The target was a nuclear transport factor 2 family protein from Bacillaceae.

Target sequence: MSSNKTFFQQFNEAFAKGDINFIIEHVTEDIQWTMVGEPPIKGKVEFSKALETMANGETHELTISNIITDEHTVAVDGIFTMVSQSGDAKRYAFCDVYLLDTLENEKIKQMTSYVITLETNG

Starting minibinder sequence: SESSEEEGKEEFSEEEVEKYFEAFAAAVDKEDYKEMKRVLKTFMKNGKKESFRKFLADLKKYLRELRRNGKISEPVLAVVFFMLFYAYLAQ

Modelled complex:
Amino acid sequence: MSSNKTFFQQFNEAFAKGDINFIIEHVTEDIQWTMVGEPPIKGKVEFSKALETMANGETHELTISNIITDEHTVAVDGIFTMVSQSGDAKRYAFCDVYLLDTLENEKIKQMTSYVITLETNG
Amino acid sequence: SESSEEEGKEEFSEEEVEKYFEAFAAAVDKEDYKEMKRVLKTFMKNGKKESFRKFLADLKKYLRELRRNGKISEPVLAVVFFMLFYAYLAQ
């Protein structure tokens, strides 16, 4: 497995665990994060604020299916589960596309996220 | 019964929804993300997913109106939309 696969495994696990410090350390100052269909989050300050809103949810059972690298573009897809306060579990498929900074640090410059409900009751 | 009336189970109170909405709107005006999150979390504890989904949709409409009227900056809007998106997943 390439070093990119190990890093993107860790990076996605950090989202699931809410390890904000790890995530922030690996993005550029001008990071852009787009949840497709929503306004883009631009800049590390706003990115940090968005990450802080995730502190109350618990992502469980993260499974990464593929990590595909082509030069400085990486695609990661998989499935994760979120457990609500009522104990209901919901499964989601995701695909994240990353653009790495081409300069010396190879930090993440852009993230584009697709999230789809794997609805079991409708 | 074939000619049954629609029997709505207990509908979410419009008064209670309005209180949550006003609290959230005030938090947006102050850019108080902690309070925004608290309002969403407290609403979600009621366990009524359909009412919460409608509440999130109404908040999005309100945010779009704020944007249209120049009453919210793009950076703040993006973070609040993300918060609503995440709350939808976490319900």

Every structure and binding outcome here came from prediction, and nothing was measured.

## Variant 1: positions 81 and 90

For the Phe81→Tyr/Ala90→Gly variant, the result was a large loss of predicted binding relative to the starting design. Both positions lay in the binder's fourth helix. Tyr81 rested on target Pro39 as Phe had, and Gly90, like Ala, only grazed the target near Met82. Binder Gln91 gained a backbone hydrogen bond to target Lys90, but Phe85 lost target Val115 and Leu89 lost target Met82. Glycine may have loosened the helix end, although the two substitutions could not be separated. The starting sequence remained the working design.

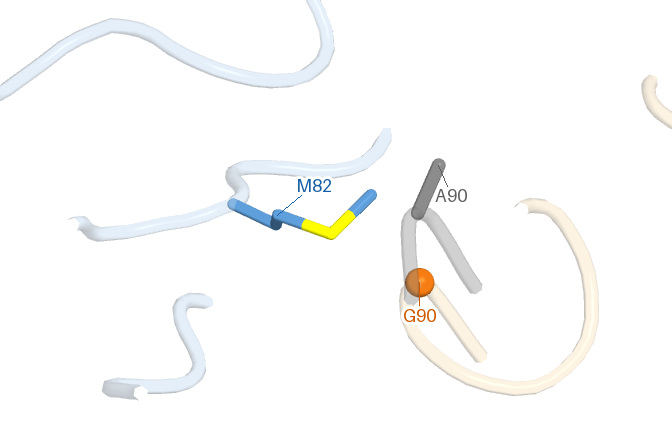
Ala90→Gly beside target Met82, with the old side chain in gray, the new one in orange and the target's residues in blue. Each close-up shows one of several predicted models, with close polar atoms joined by dashes; the description keeps to bonds found in a majority of the models.

## Variant 2: positions 60 and 81

With Lys60→Arg/Phe81→Met, the modelled association with the target seemed to improve. Arg60, in the third helix, kept the salt bridge that Lys had made to target Glu38, and Met81 took over the packing against target Pro39. Arginine offers a carboxylate more hydrogen-bonding options, and methionine is more pliable than an aromatic ring, but the unchanged partners did not reveal which substitution helped. Both were carried into the working design.

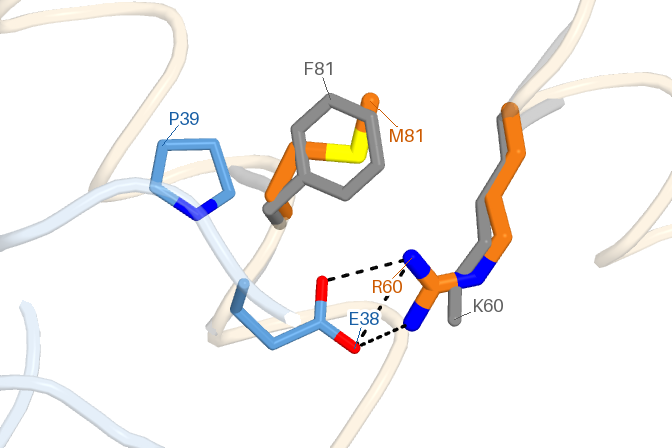
Lys60→Arg/Phe81→Met with target Glu38 and Pro39.

## Variant 3: position 79

The complex bearing Val79→Leu was predicted to be looser than that of the working design. In the fourth helix, Val79 had lain against Glu46 and Lys49 of a target helix, whereas Leu touched Lys49 and Ala50. In the binder's second helix, Tyr33 lost target Lys49 and Lys37 lost its hydrogen bond to the backbone of target Glu52. Binder Tyr86 also left target Glu58. The longer side chain may have disturbed the seating of its neighbours, and Val was kept.

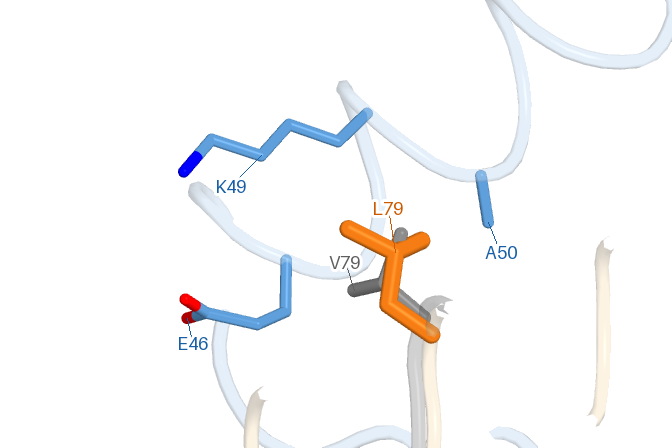
Val79→Leu with target Glu46, Lys49 and Ala50.

## Variant 4: position 78

The Ala78→Glu substitution compromised predicted affinity for the target. Ala78, also in the fourth helix, had fitted against Pro39 and Ile41 of a target loop. Glu shifted to Pro40 and Ile41 and hydrogen-bonded to the backbone of target Lys42, while binder Phe85 lost target Val115. The new bond apparently did not repay the cost of putting a long, charged group against a nonpolar surface. Ala stayed.

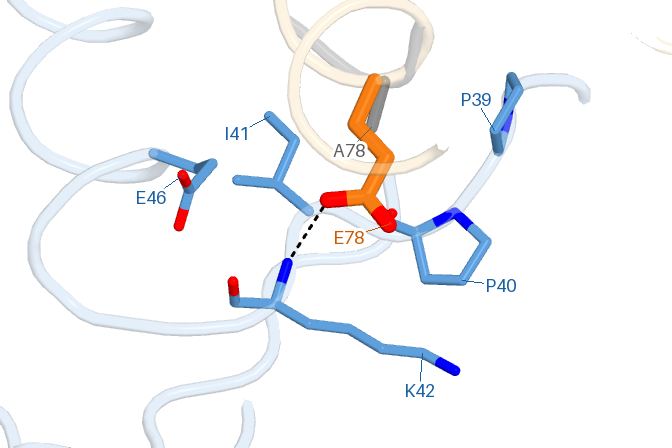
Ala78→Glu with target Pro39, Pro40, Ile41, Lys42 and Glu46.

## Variant 5: positions 79 and 85

For Val79→Tyr/Phe85→Met, computed binding to the target was much lower. Tyr79 traded target Glu46 for Ala50 and hydrogen-bonded to target Thr53. Met85, further along the same helix, kept target Met35 and Glu38 but did not reach Val115 as Phe had. Binder Ala78 lost target Pro39, and the contacts around target Thr53 were rearranged. Crowding at 79, the missing ring at 85 or both could have been responsible. Neither substitution was retained.

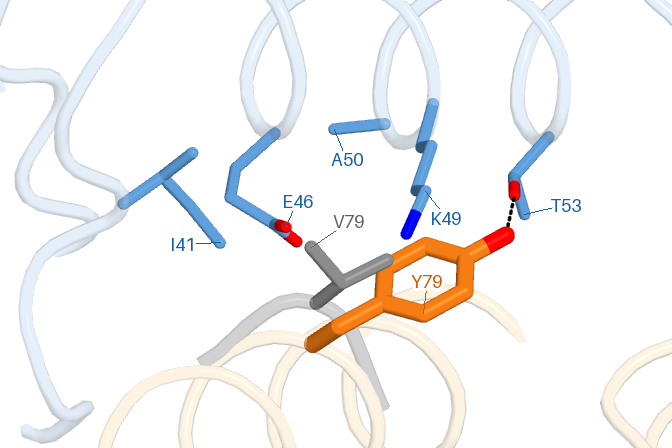
Val79→Tyr with target Ile41, Glu46, Lys49, Ala50 and Thr53.

## Variant 6: position 60

When the Arg60→Gln variant was examined, the result was a loss of predicted binding relative to the working design. Arg60 had formed a salt bridge with target Glu38, while the shorter, neutral Gln made no lasting contact with the target. This suggested that a positive charge here was useful, though it did not establish that Arg was better than Lys. The working design kept Arg60.

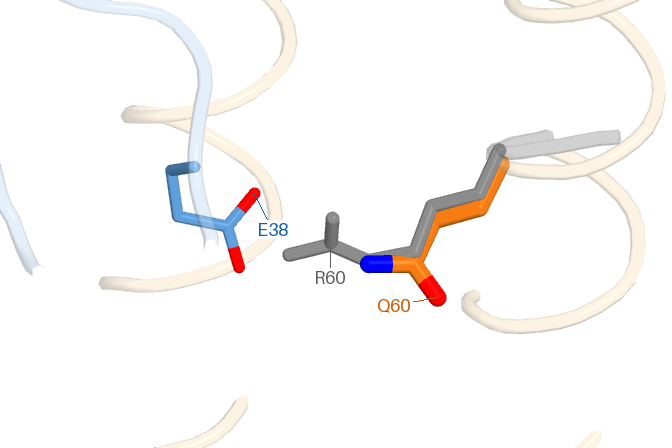
Arg60→Gln with target Glu38.

## Variant 7: positions 4 and 78

With Ser4→Pro/Ala78→Ser, the predicted association seemed to hold. Position 4, in the binder's N-terminal loop, had no stable target contact with either residue. Ser78 kept target Ile41 but lost Pro39, and binder Phe82 lost target Met35. Serine is close to alanine in size, which may explain why it was tolerated despite these losses. The pair was not adopted.

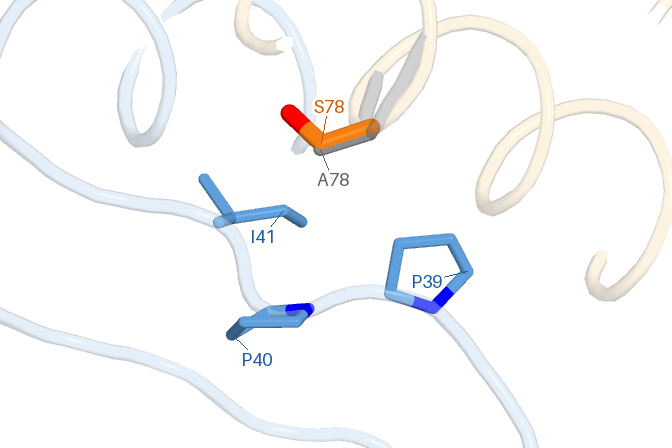
Ala78→Ser with target Pro39, Pro40 and Ile41.

## Variant 8: position 2

The modelled complex with Glu2→Ser was likely no different in strength from that of the working design. Neither side chain engaged the target steadily from the N-terminal loop, so removing this negative charge apparently mattered little. Glu2 remained.

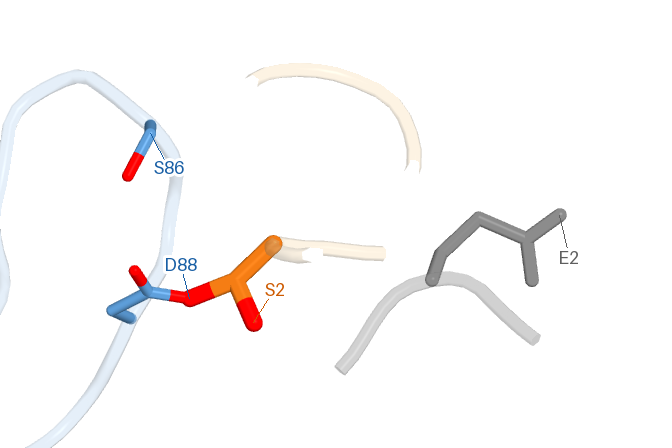
Glu2→Ser with target Ser86 and Asp88, the old binder laid onto the new pose.

## Variant 9: position 89

The Leu89→Met substitution spared predicted affinity. Near the end of the fourth helix, Leu89 had touched Met82, Tyr92 and Val115 on the target's strands. Met exchanged Val115 for Phe80, keeping the other two and the backbone hydrogen bond to Tyr92, although binder Phe85 also lost target Val115. This hydrophobic patch seemed to accept either of two similarly sized nonpolar side chains. Leu was retained.

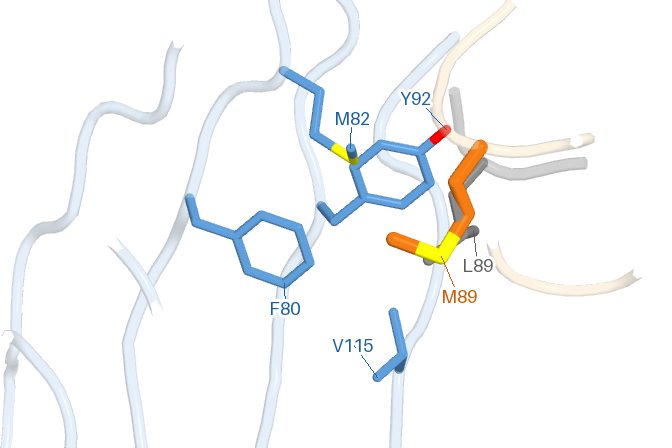
Leu89→Met with target Phe80, Met82, Tyr92 and Val115.

## Variant 10: positions 77 and 85

For Leu77→Phe/Phe85→Ile, predicted binding was far lower. Phe77, in the fourth helix, met target Pro39 as Leu had. Ile85 kept only target Glu38, giving up Met35 and Val115. Binder Ala78 and Met81 both came off target Pro39, and Tyr86 left target Glu58. A short, branched residue at 85 plausibly could not fill the space of the ring, but added bulk at 77 may also have displaced the helix. The working design was unchanged.

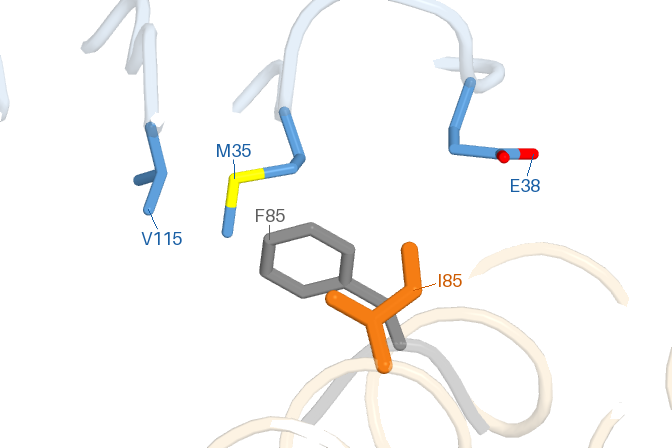
Phe85→Ile with target Met35, Glu38 and Val115.

## Variant 11: position 78

The Ala78→Gly variant gave a loss of computed binding relative to the working design. Without the methyl group that had rested on target Pro39 and Ile41, the residue merely brushed that loop. Binder Lys37 gained a hydrogen bond to the backbone of target Ala55, while Tyr86 lost target Glu58. Glycine probably cost both packing and helix stability, so smaller was not always better here. Ala78 was kept.

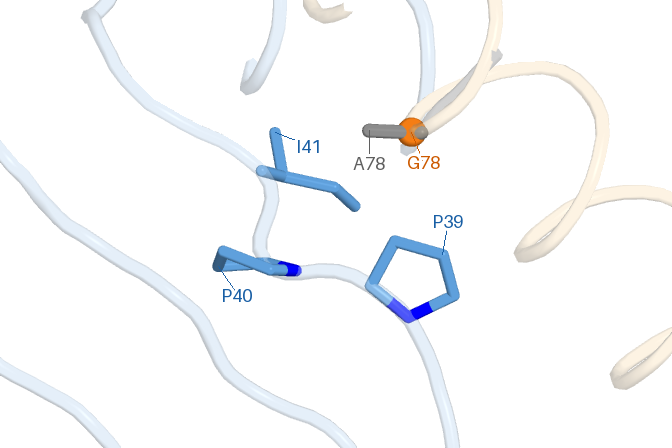
Ala78→Gly with target Pro39, Pro40 and Ile41.

## Variant 12: position 3

With Ser3→Asn, the modelled association appeared to hold. One small polar residue replaced another in the N-terminal loop, and neither made sustained contact with the target. The substitution was not carried forward.

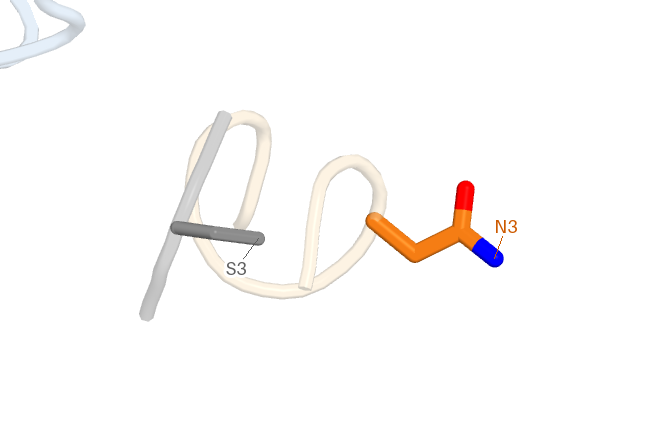
Ser3→Asn, with the old binder laid onto the new pose and no target residue near enough to be drawn.

## Variant 13: position 41

The complex bearing Lys41→Tyr was predicted to be tighter than that of the working design. From the second helix, Lys41 had only skimmed target Asn56 and Gln85, whereas Tyr packed against Ala55 in a target loop. Binder Lys37 gained a hydrogen bond to the backbone of target Met54, and Met44 settled against target Gln85. Binder Tyr86 gave up its hydrogen bond and packing with target Glu58. The broad ring probably gave the loop a better surface to rest on than a mobile lysine had. Tyr41 entered the working design.

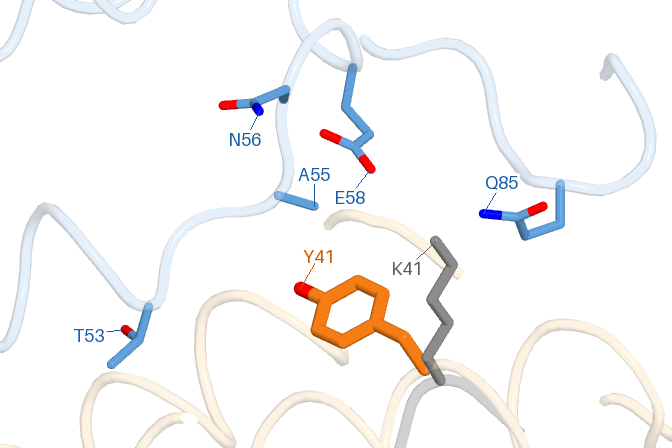
Lys41→Tyr with target Thr53, Ala55, Asn56, Glu58 and Gln85.

## Variant 14: positions 78 and 85

The Ala78→Ile/Phe85→Met pair severely compromised predicted affinity. Ile78 still touched target Pro39 and Ile41, but Met85 held only target Met35, losing Glu38 and Val115. Binder Leu77 came off target Pro39, and the recently gained contacts of Lys37 and Met44 disappeared. Extra bulk at 78 may have lifted the helix while the replacement at 85 weakened its hold, but their shares were unknown. Both were discarded.

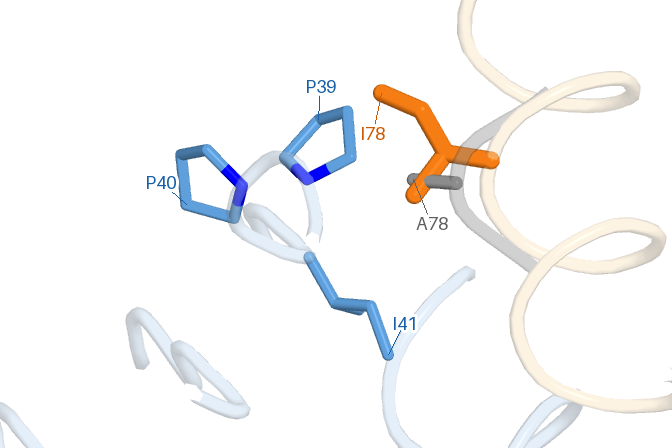
Ala78→Ile with target Pro39, Pro40 and Ile41.

## Variant 15: positions 78 and 79

For Ala78→Arg/Val79→Leu, computed binding was much lower. Arg78 formed a salt bridge with target Glu46 and a hydrogen bond to the backbone of target Pro40, but it left Ile41 and approached the like charge of target Lys42. Leu79 added target Ile41 and Ala50 to the partners Val had. Meanwhile, binder Tyr41 lost target Ala55 and Leu77 lost target Pro39. Leu79 had already been unfavorable alone, and the two larger residues may have gained local contacts at the expense of the wider fit. Neither was kept.

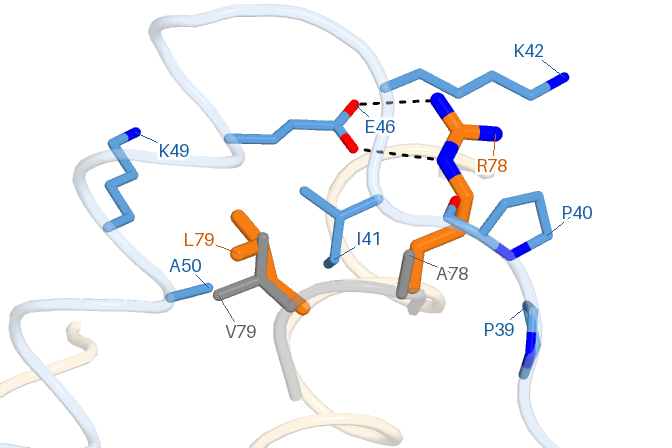
Ala78→Arg/Val79→Leu with target Pro39, Pro40, Ile41, Lys42, Glu46, Lys49 and Ala50.

## Variant 16: position 78

Examining the Ala78→Asp variant showed a loss of predicted binding against the working design. Asp made only glancing contact with the target loop where Ala had packed. Binder Leu77 and Met81 both lost target Pro39, and Phe85 lost target Val115. As with Glu, a carboxylate seemed poorly suited to this nonpolar site, even on a shorter side chain. Ala78 again remained.

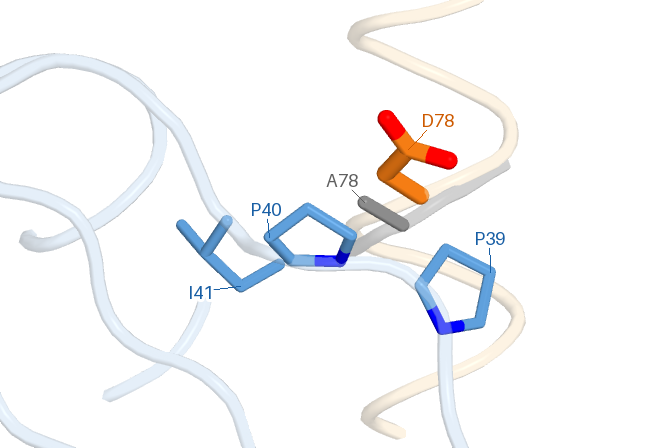
Ala78→Asp with target Pro39, Pro40 and Ile41.

## Variant 17: position 9

With Lys9→Tyr, the predicted association seemed to hold. Neither residue made a persistent target contact from the N-terminal loop. The same exchange had helped at position 41, but here the ring apparently had no target surface within reach. Lys9 stayed.

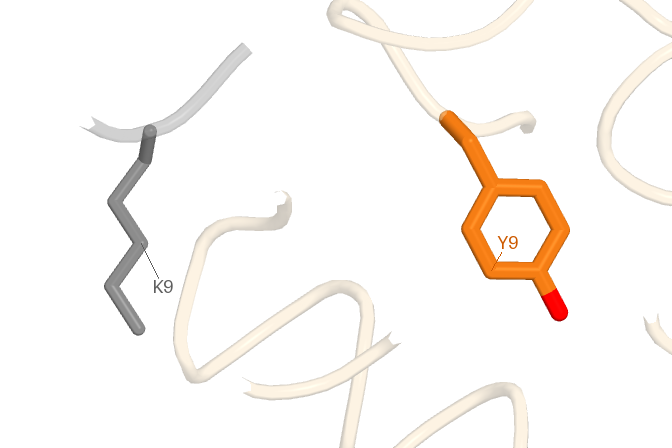
Lys9→Tyr, with the old binder laid onto the new pose and no target residue near enough to be drawn.

## What the predictions favored

The best design overall was variant 13, carrying Lys41→Tyr/Lys60→Arg/Phe81→Met. It was predicted to bind better than the starting design, and its interface was modelled with confidence.

Final sequence: SESSEEEGKEEFSEEEVEKYFEAFAAAVDKEDYKEMKRVLYTFMKNGKKESFRKFLADLRKYLRELRRNGKISEPVLAVVMFMLFYAYLAQ

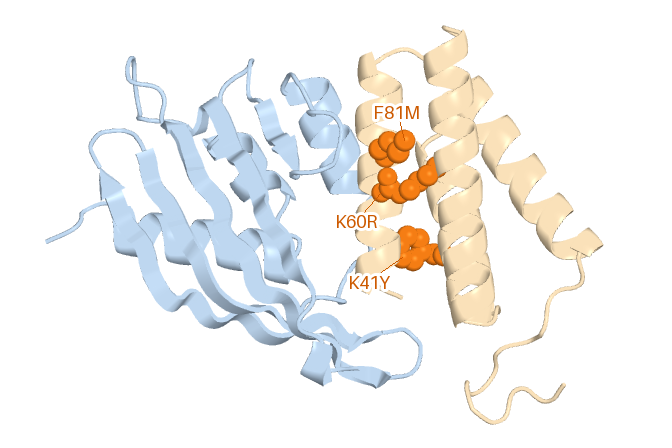
The whole final complex, with the target in pale blue, the binder in pale orange and the side chains that differ from the start as orange spheres.

The predictions favored a largely nonpolar fourth helix fitted closely to the target. Binder Phe82 lay among target Trp33, Met35, Ile41, Ala50 and Met54, with Met83 on target Thr53 and Tyr86 on target Met54, Ala55 and Met82, though none of these three was varied. Phe85 reached target Met35, Glu38 and Val115. Every variant that replaced it fared much worse, always alongside a second substitution. Position 89 accepted Leu or Met, and Leu77 and Met81 covered target Pro39.

Against target Pro39 and Ile41, position 78 favored a small, uncharged side chain, with Ala retained and Ser apparently tolerated. Position 79 did best with compact Val. Beyond this helix, the predictions favored a positive residue at 60 facing target Glu38 and Tyr at 41 against target Ala55, with binder Lys37 hydrogen-bonding to the nearby target backbone. The substitutions tried in the N-terminal loop made little difference.

The changes to avoid, by these predictions, were glycine or an acidic residue at 78, larger side chains at 79 and loss of the charge at 60. Bulk at 78 and removal of the ring at 85 were also suspect, and a new hydrogen bond or salt bridge offered no assured gain when the surrounding packing was disturbed.